Side-chain replacements in a minibinder against a DUF1367 domain-containing protein

The target is a DUF1367 domain-containing protein, or possibly one domain of it. Its site includes a helical face bearing Ile43, Arg47, Phe50 and Asn54, a nearby loop bearing Phe99, and a largely polar patch around the amino terminus. The binder is an 87-residue helical miniprotein. Every structure and binding outcome here comes from prediction, and none has been measured.

Target sequence: MKLYVQKQLNGSLVPCHNSDWEKAKKLKPNNEYLVEIKQPRNIKFHRKFFALINMLFDNQEQYKNIERLRKDLIIEAGYYDEWVDLNGEIKREAKSVSFAKMSEMEFSELYSRVVDVIVQYFHFDKQDIIDNVEQYF

Starting binder sequence: NNNNGGGESEEEREEREEILTELFERIQHLVDDIEDEKEEGGEDSEEIIERLEEELESTKSEFLELVDEDPELASKWFLSEEIEALR

Folding the sequences together gives this model.
Amino acid sequence: MKLYVQKQLNGSLVPCHNSDWEKAKKLKPNNEYLVEIKQPRNIKFHRKFFALINMLFDNQEQYKNIERLRKDLIIEAGYYDEWVDLNGEIKREAKSVSFAKMSEMEFSELYSRVVDVIVQYFHFDKQDIIDNVEQYF
Amino acid sequence: NNNNGGGESEEEREEREEILTELFERIQHLVDDIEDEKEEGGEDSEEIIERLEEELESTKSEFLELVDEDPELASKWFLSEEIEALR
């Protein structure tokens, strides 16, 4: 059984949506249940990552394709699949940051590493990155 | 600088962004609900899954329609692979 819950200020967990309330009705009052809580992907944090990439793209001239820039940053941050092609050459492909393929915990770590890559390769001050991302948000 | 002169206003773009965000979140919840129902497998699971899948397809179509109306705006906030996975 999976349902979305929200923590109230009083500490209780309540279902988020109508379908979650319908699932919760199957549970019996005063019964003990073992639950596992996972943080779902956060759309606002996802948009923050895109704001970071958009800001960088607008402030550099090396990359003409924003998707290439994003993928190269992800690879340089260490998030890639690797194989040997038919020519014997090592190839790397950026891992997907999509909701379907990356957890919120992995995405949070990736975000931090991408900021560090940007500082290293584009010579931005880290605080300036933080401040400018807020403008794109 | 004349938002009234020939296109979508800043308010209209912000509203589109909010609607896209809400639809995308709804899609993720529907996918999770369908997966959960398939794993639990109750007496009415086939009917519930069919209803959820109909709502999912309707929600995907609404999202993609808004994406196709302004692909540049959508590309600012969603991966091309996320959009293509919904087609």
């Amino acid at each position: 059984m999976k349902l979305y819950v929200q923590k109230q200020l009083n500490g209780s967990l309540v279902p988020c949506h109508n379908s979650d309330w319908e699932k919760a009705k199957k549970l019996k009052p005063n019964n003990e249940y073992l639950v596992e809580i996972k943080q779902p992907r956060n759309i606002k944090f996802h948009r923050k990552f895109f704001a970071l990439i958009n800001m960088l793209f607008d402030n550099q001239e090396q990359y003409k394709n924003i998707e290439r820039l994003r993928k190269d940053l992800i690879i340089e941050a260490g998030y890639y699949d690797e194989w040997v092609d038919l020519n014997g050459e090592i190839k790397r492909e950026a891992k997907s940051v999509s909701f379907a393929k990356m957890s919120e915990m992995e995405f949070s770590e990736l975000y931090s590493r991408v900021v560090d890559v940007i500082v290293q390769y584009f010579h931005f001050d880290k605080q300036d990155i933080i401040d400018n991302v807020e403008q794109y948000f | 600088n004349n938002n009234n002169g020939g296109g979508e206003s800043e308010e209209e773009r912000e509203e589109r962004e909010e609607i896209l965000t809400e639809l995308f979140e709804r899609i993720q919840h529907l996918v999770d609900d369908i997966e959960d129902e398939k794993e639990e497998g109750g007496e009415d699971s086939e009917e519930i899954i069919e209803r959820l899948e109909e709502e999912l397809e309707s929600t995907k179509s609404e999202f993609l329609e808004l994406v196709d109306e302004d692909p540049e705006l959508a590309s600012k906030w969603f991966l091309s692979e996320e959009i293509e996975a919904l087609r």

Each step makes one replacement in the parent sequence, meaning the best binder so far.

Step 1. Changing isoleucine 48 to glutamate renders the binder no more or less sticky toward the target, as predicted. This position in the second helix makes no lasting target contact with either side chain. Binder Asp33 loses its hydrogen bond to target Ser19 at no evident cost, and the parent sequence is retained.

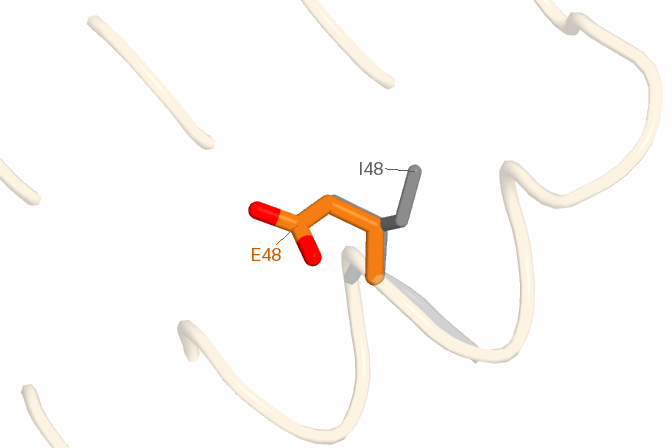
Isoleucine 48 to glutamate, with the old binder overlaid on the new pose and no target residue near enough to draw; close-ups show old side chains in gray, new ones in orange and target residues in blue. The close-ups each come from a single predicted structure, whose polar contacts are dashed; some don't hold up in repeat predictions, and the text doesn't count them.

Step 2. The aspartate 36 to leucine variant is predicted to bind on par with the parent sequence. In the first helix, Asp36 lies against target Met1 and Lys2, hydrogen-bonds to the Lys2 backbone and forms a salt bridge with Lys23. Leucine only rests against Lys23, and binder Glu40 loses its bond to the target Met1 backbone. These polar links may be worth little because water competes for them. Asp36 stays.

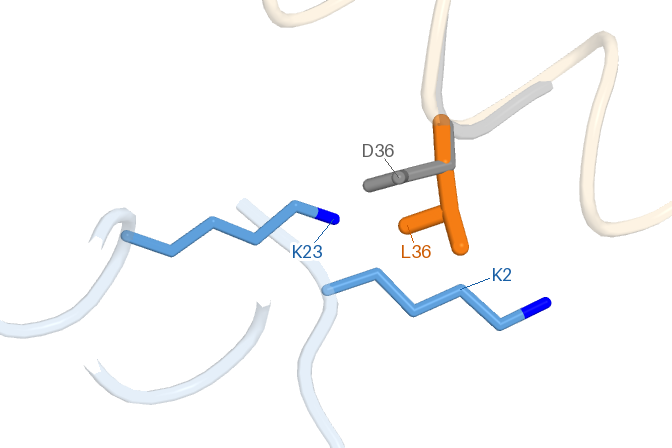
Aspartate 36 to leucine near target Lys2 and Lys23, with the old binder overlaid on the new pose.

Step 3. Compared with the parent sequence, glutamate 17 to aspartate produces equivalent computed binding. Both acids form a salt bridge from the first helix to target Arg47, so the shorter side chain apparently reaches far enough. Glu17 is kept.

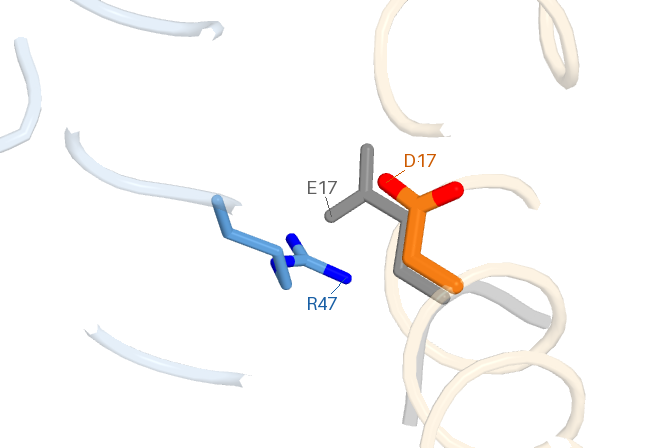
Glutamate 17 to aspartate beside target Arg47.

Step 4. In predicted binding, the glutamate 40 to aspartate variant is essentially unchanged. Either residue, late in the first helix, touches target Met1 and hydrogen-bonds to its backbone. The charge and contacts are preserved, and the replacement is not adopted.

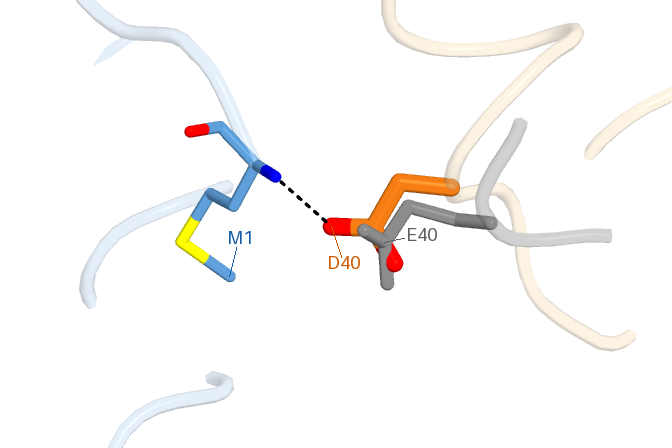
Glutamate 40 to aspartate beside target Met1.

Step 5. For modelled binding, glutamate 39 to valine is inconsequential. Neither side chain at this first-helix position engages the target consistently. A salt bridge appears between binder Asp32 and target Lys2 without a clear benefit, and the parent sequence stands.

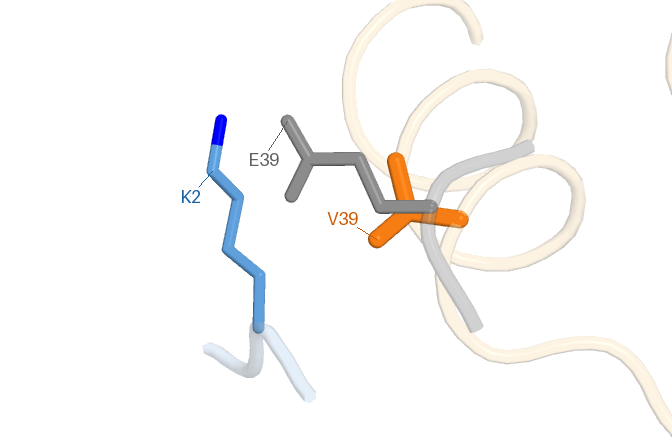
Glutamate 39 to valine near target Lys2.

Step 6. Put simply, tryptophan 77 to aspartate is expected to make the binder stick less tightly. From the third helix, Trp77 lays its broad ring against target Arg47, Phe50 and Ala51. The variant has no reliably predicted pose, so its contacts cannot be read, but a small acid is unlikely to cover this largely nonpolar surface. Trp77 is retained.

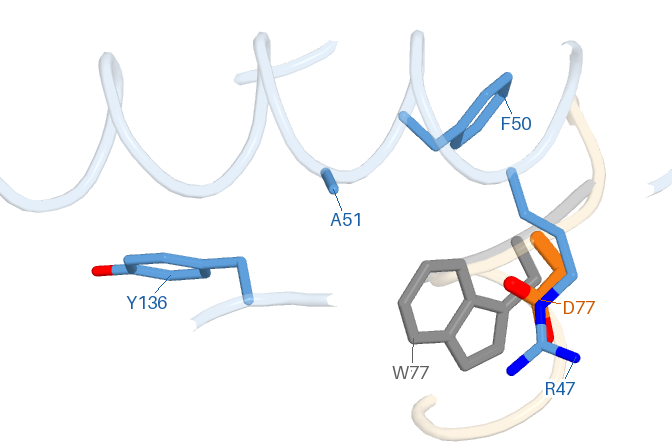
Tryptophan 77 to aspartate, overlaid on the earlier pose, with target Arg47, Phe50, Ala51 and Tyr136.

Step 7. Glutamate 35 to aspartate leaves the binder about as sticky as before in the prediction. Glu35, in the first helix, only grazes target Lys2, and aspartate makes no persistent contact. There is apparently little to lose, and the parent sequence is unchanged.

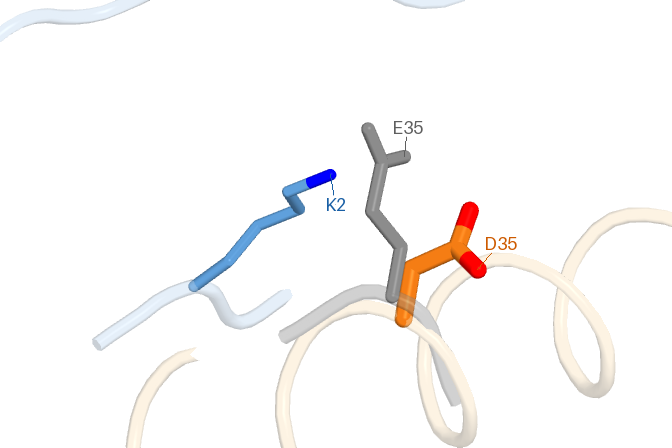
Glutamate 35 to aspartate near target Lys2.

Step 8. The glutamate 17 to tyrosine variant is predicted to bind more loosely than the parent sequence. A neutral ring cannot reproduce the salt bridge to target Arg47, which aspartate preserves in step 3. Lost charge pairing is a plausible cause, although the variant's pose is too uncertain to confirm it. Glu17 remains.

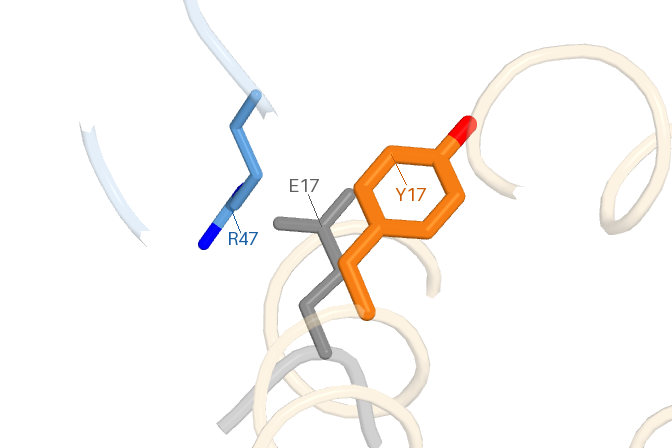
Glutamate 17 to tyrosine beside target Arg47.

Step 9. Relative to the parent sequence, leucine 79 to serine produces much tighter predicted binding. Leu79, in the loop between the third and fourth helices, presses against target Phe50, Arg70, Val97 and Ser98, whereas serine only brushes Phe50, Glu67 and Arg70. Binder Glu81 trades a hydrogen bond to target Ser96 for a salt bridge with Lys71, while also approaching the like-charged Glu67. Binder Glu37 pairs with target Lys26, and binder Glu82 loses its bond to the target Phe99 backbone. The smaller residue may let the neighbouring segment settle more favorably, but these mixed changes do not fully explain so large a gain. Ser79 enters the parent sequence.

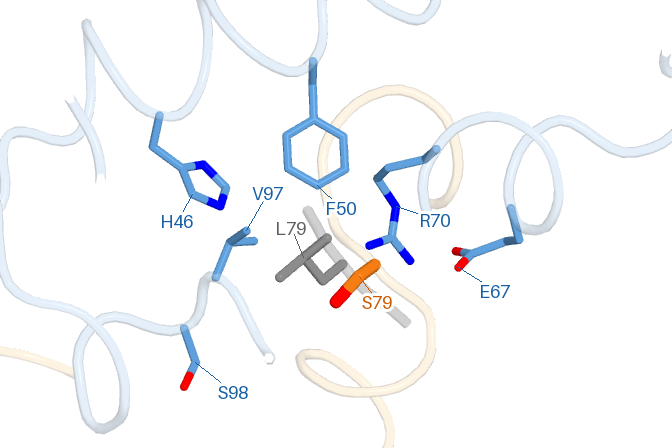
Leucine 79 to serine among target His46, Phe50, Glu67, Arg70, Val97 and Ser98.

Step 10. As for predicted binding, the aspartate 33 to phenylalanine variant is about level with the parent sequence. In the first helix, Asp33 hydrogen-bonds to target Ser19 and pairs with Lys23, but also sits near the negative Asp20. Phenylalanine instead lies against Ser19 and Lys23. Ring contact and relief of repulsion may offset the lost polar bonds. Asp33 is kept.

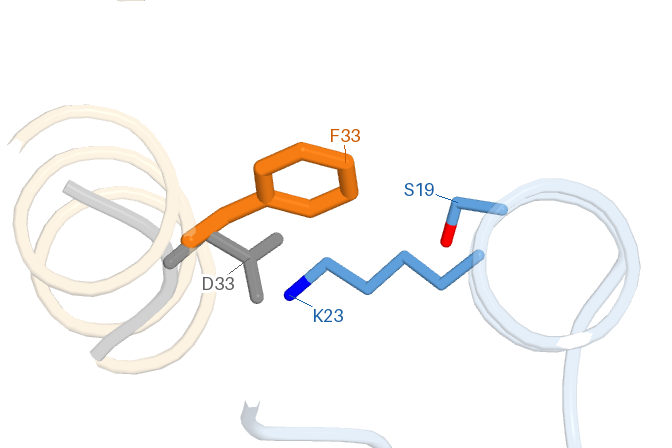
Aspartate 33 to phenylalanine beside target Ser19 and Lys23.

Step 11. For computed binding, lysine 76 to arginine is beneficial. This third-helix residue keeps its backbone hydrogen bond to target Asn54, while arginine adds side-chain contact with Asn54 and a salt bridge to Asp58. Its longer reach and broad guanidinium group probably suit that acid better than lysine does. Binder Trp77 and Glu82 also gain contact with target Phe137 and His46, respectively. Arg76 is carried forward.

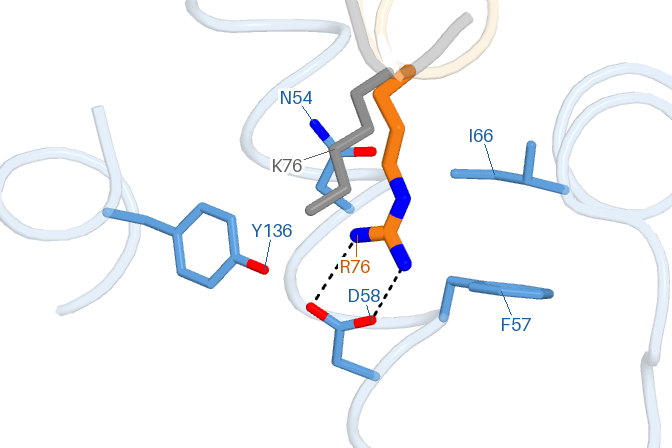
Lysine 76 to arginine with target Asn54, Phe57, Asp58, Ile66 and Tyr136.

Step 12. In short, with glutamate 39 to glutamine the binder is expected to stick much as before. Glu39 now just skims target Lys2, and glutamine has no stable contact. Binder His29 and Asp33 lose contact with target His17 and Ser19, respectively, without evident penalty. As with valine, the charge at position 39 seems dispensable. The parent sequence is retained.

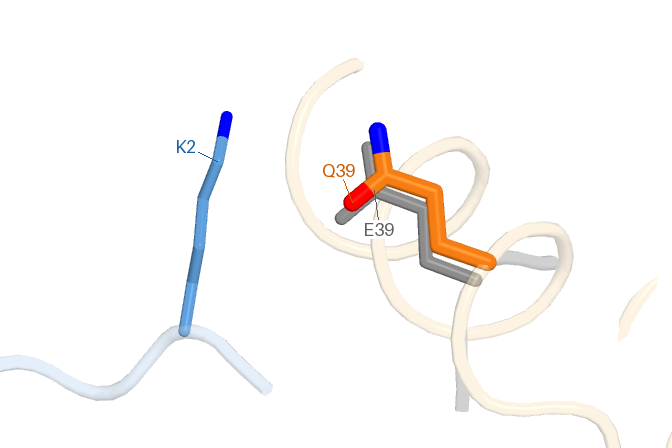
Glutamate 39 to glutamine near target Lys2.

Step 13. Threonine 21 to aspartate renders the binder stickier in the prediction. In the parent sequence, Thr21 of the first helix touches target Ile43 and hydrogen-bonds to Arg47. Aspartate keeps the Ile43 contact and turns the hydrogen bond into a salt bridge, joining binder Glu17 at the same arginine. The added attraction likely accounts for the gain, even though binder Trp77 loses touch with target Phe137. Asp21 joins the parent sequence.

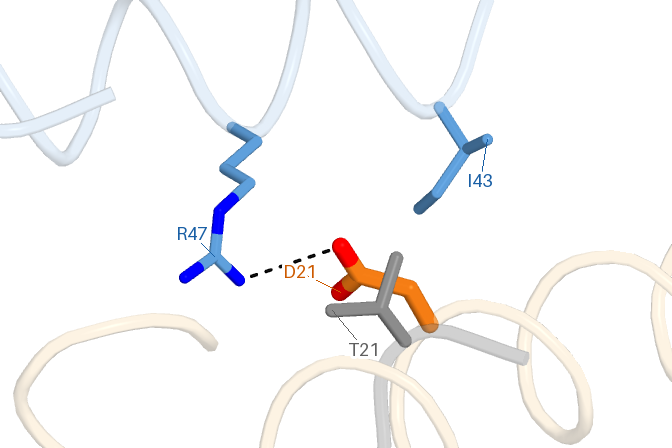
Threonine 21 to aspartate beside target Ile43 and Arg47.

Step 14. The phenylalanine 24 to aspartate variant is predicted to bind far more loosely than the parent sequence. Phe24 extends from the first helix onto target Ile43 and Phe99, whereas aspartate holds no contact. Binder Asp21 and Gln28 also lose their contacts with Ile43 and Phe99, respectively. The ring appears to anchor a hydrophobic patch that a charged group suits poorly. Phe24 stays.

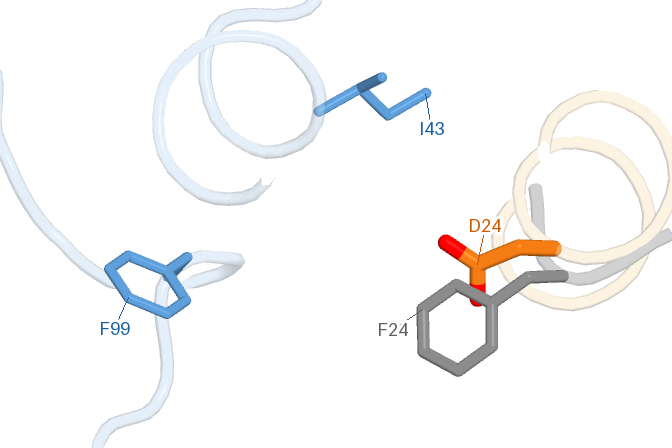
Phenylalanine 24 to aspartate with target Ile43 and Phe99.

Step 15. Compared with the parent sequence, tryptophan 77 to arginine produces much looser modelled binding. Arginine still touches target Arg47 but places a positive charge beside it, and the contacts with Phe50 and Ala51 disappear. Since aspartate also fares worse here, the loss of the large aromatic surface is the likely common cause, perhaps compounded by repulsion in this case. Trp77 is kept.

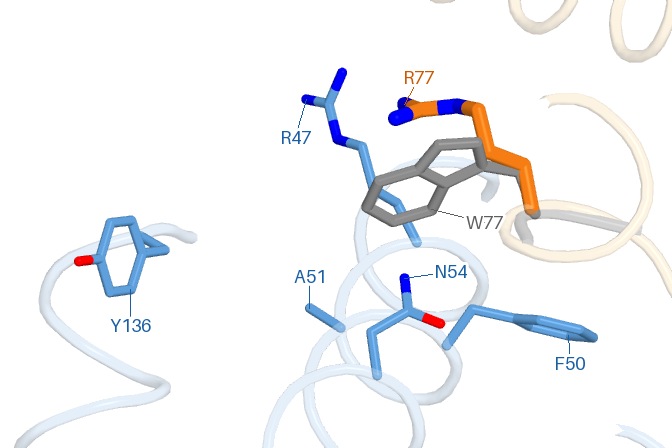
Tryptophan 77 to arginine with target Arg47, Phe50, Ala51, Asn54 and Tyr136.

Step 16. In predicted binding, the phenylalanine 78 to histidine variant is severely impaired. Phe78, in the loop after the third helix, rests on target His46, while histidine only grazes Phe50. Binder Phe24 gains contact with target His46, but both it and binder Asp21 lose Ile43. The smaller, more polar ring seems to unsettle the surrounding hydrophobic packing. The replacement is discarded.

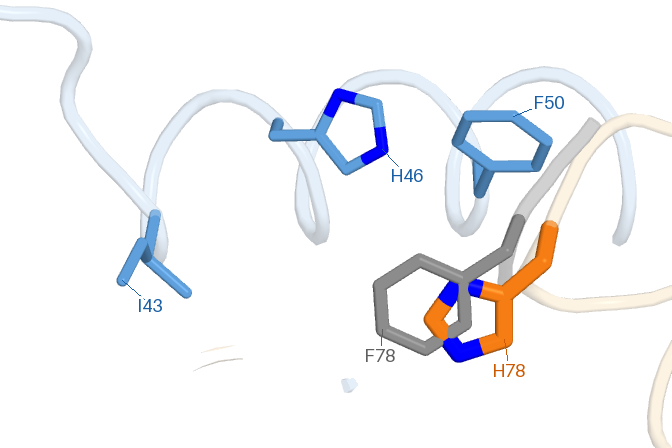
Phenylalanine 78 to histidine with target Ile43, His46 and Phe50.

Step 17. For computed binding, glutamate 17 to tyrosine, now made in the updated parent sequence, is very harmful. Glu17 both lies along target Arg47 and forms a salt bridge with it, while tyrosine scarcely reaches it. Binder Asp21 also loses target Ile43, and binder His29 loses target Tyr4 and His17. The acid at position 21 apparently cannot compensate, whether the cause is lost charge or added bulk. Glu17 is retained.

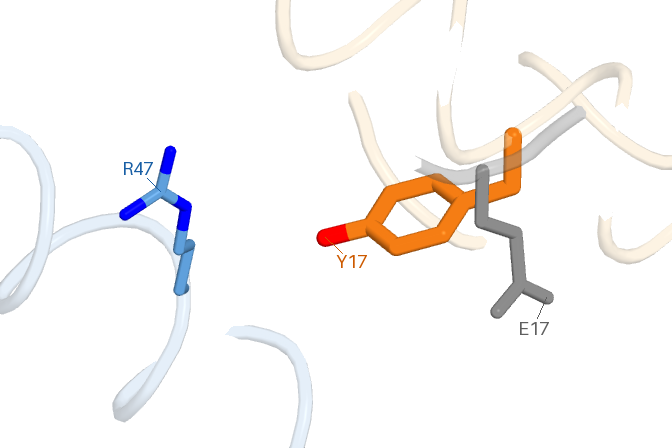
Glutamate 17 to tyrosine in the updated parent sequence, beside target Arg47.

The best design combines leucine 79 to serine, lysine 76 to arginine and threonine 21 to aspartate. It is predicted to bind far better than the starting binder, and its interface is modelled with confidence.

Final binder sequence: NNNNGGGESEEEREEREEILDELFERIQHLVDDIEDEKEEGGEDSEEIIERLEEELESTKSEFLELVDEDPELASRWFSSEEIEALR

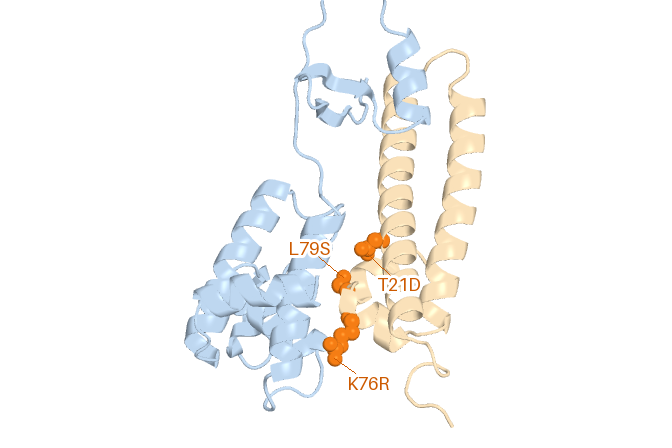
The final complex, with the target in pale blue, the binder in pale orange and side chains that differ from the start as orange spheres.

The predictions favor a binder with a hydrophobic, aromatic contact surface flanked by matched charges. Binder Phe24 covers target Ile43 and Phe99, Trp77 covers Arg47, Phe50 and Ala51, and Phe78 rests on His46. Acids at binder positions 17 and 21 suit target Arg47, arginine at 76 reaches target Asp58, and a small polar serine is preferred to leucine at 79. Binder positions 33, 35, 36, 39, 40 and 48 tolerate the replacements tried but gain nothing clear from them. The changes that the predictions advise avoiding are aspartate at 24, either charge at 77, histidine at 78 and tyrosine in place of the acid at 17.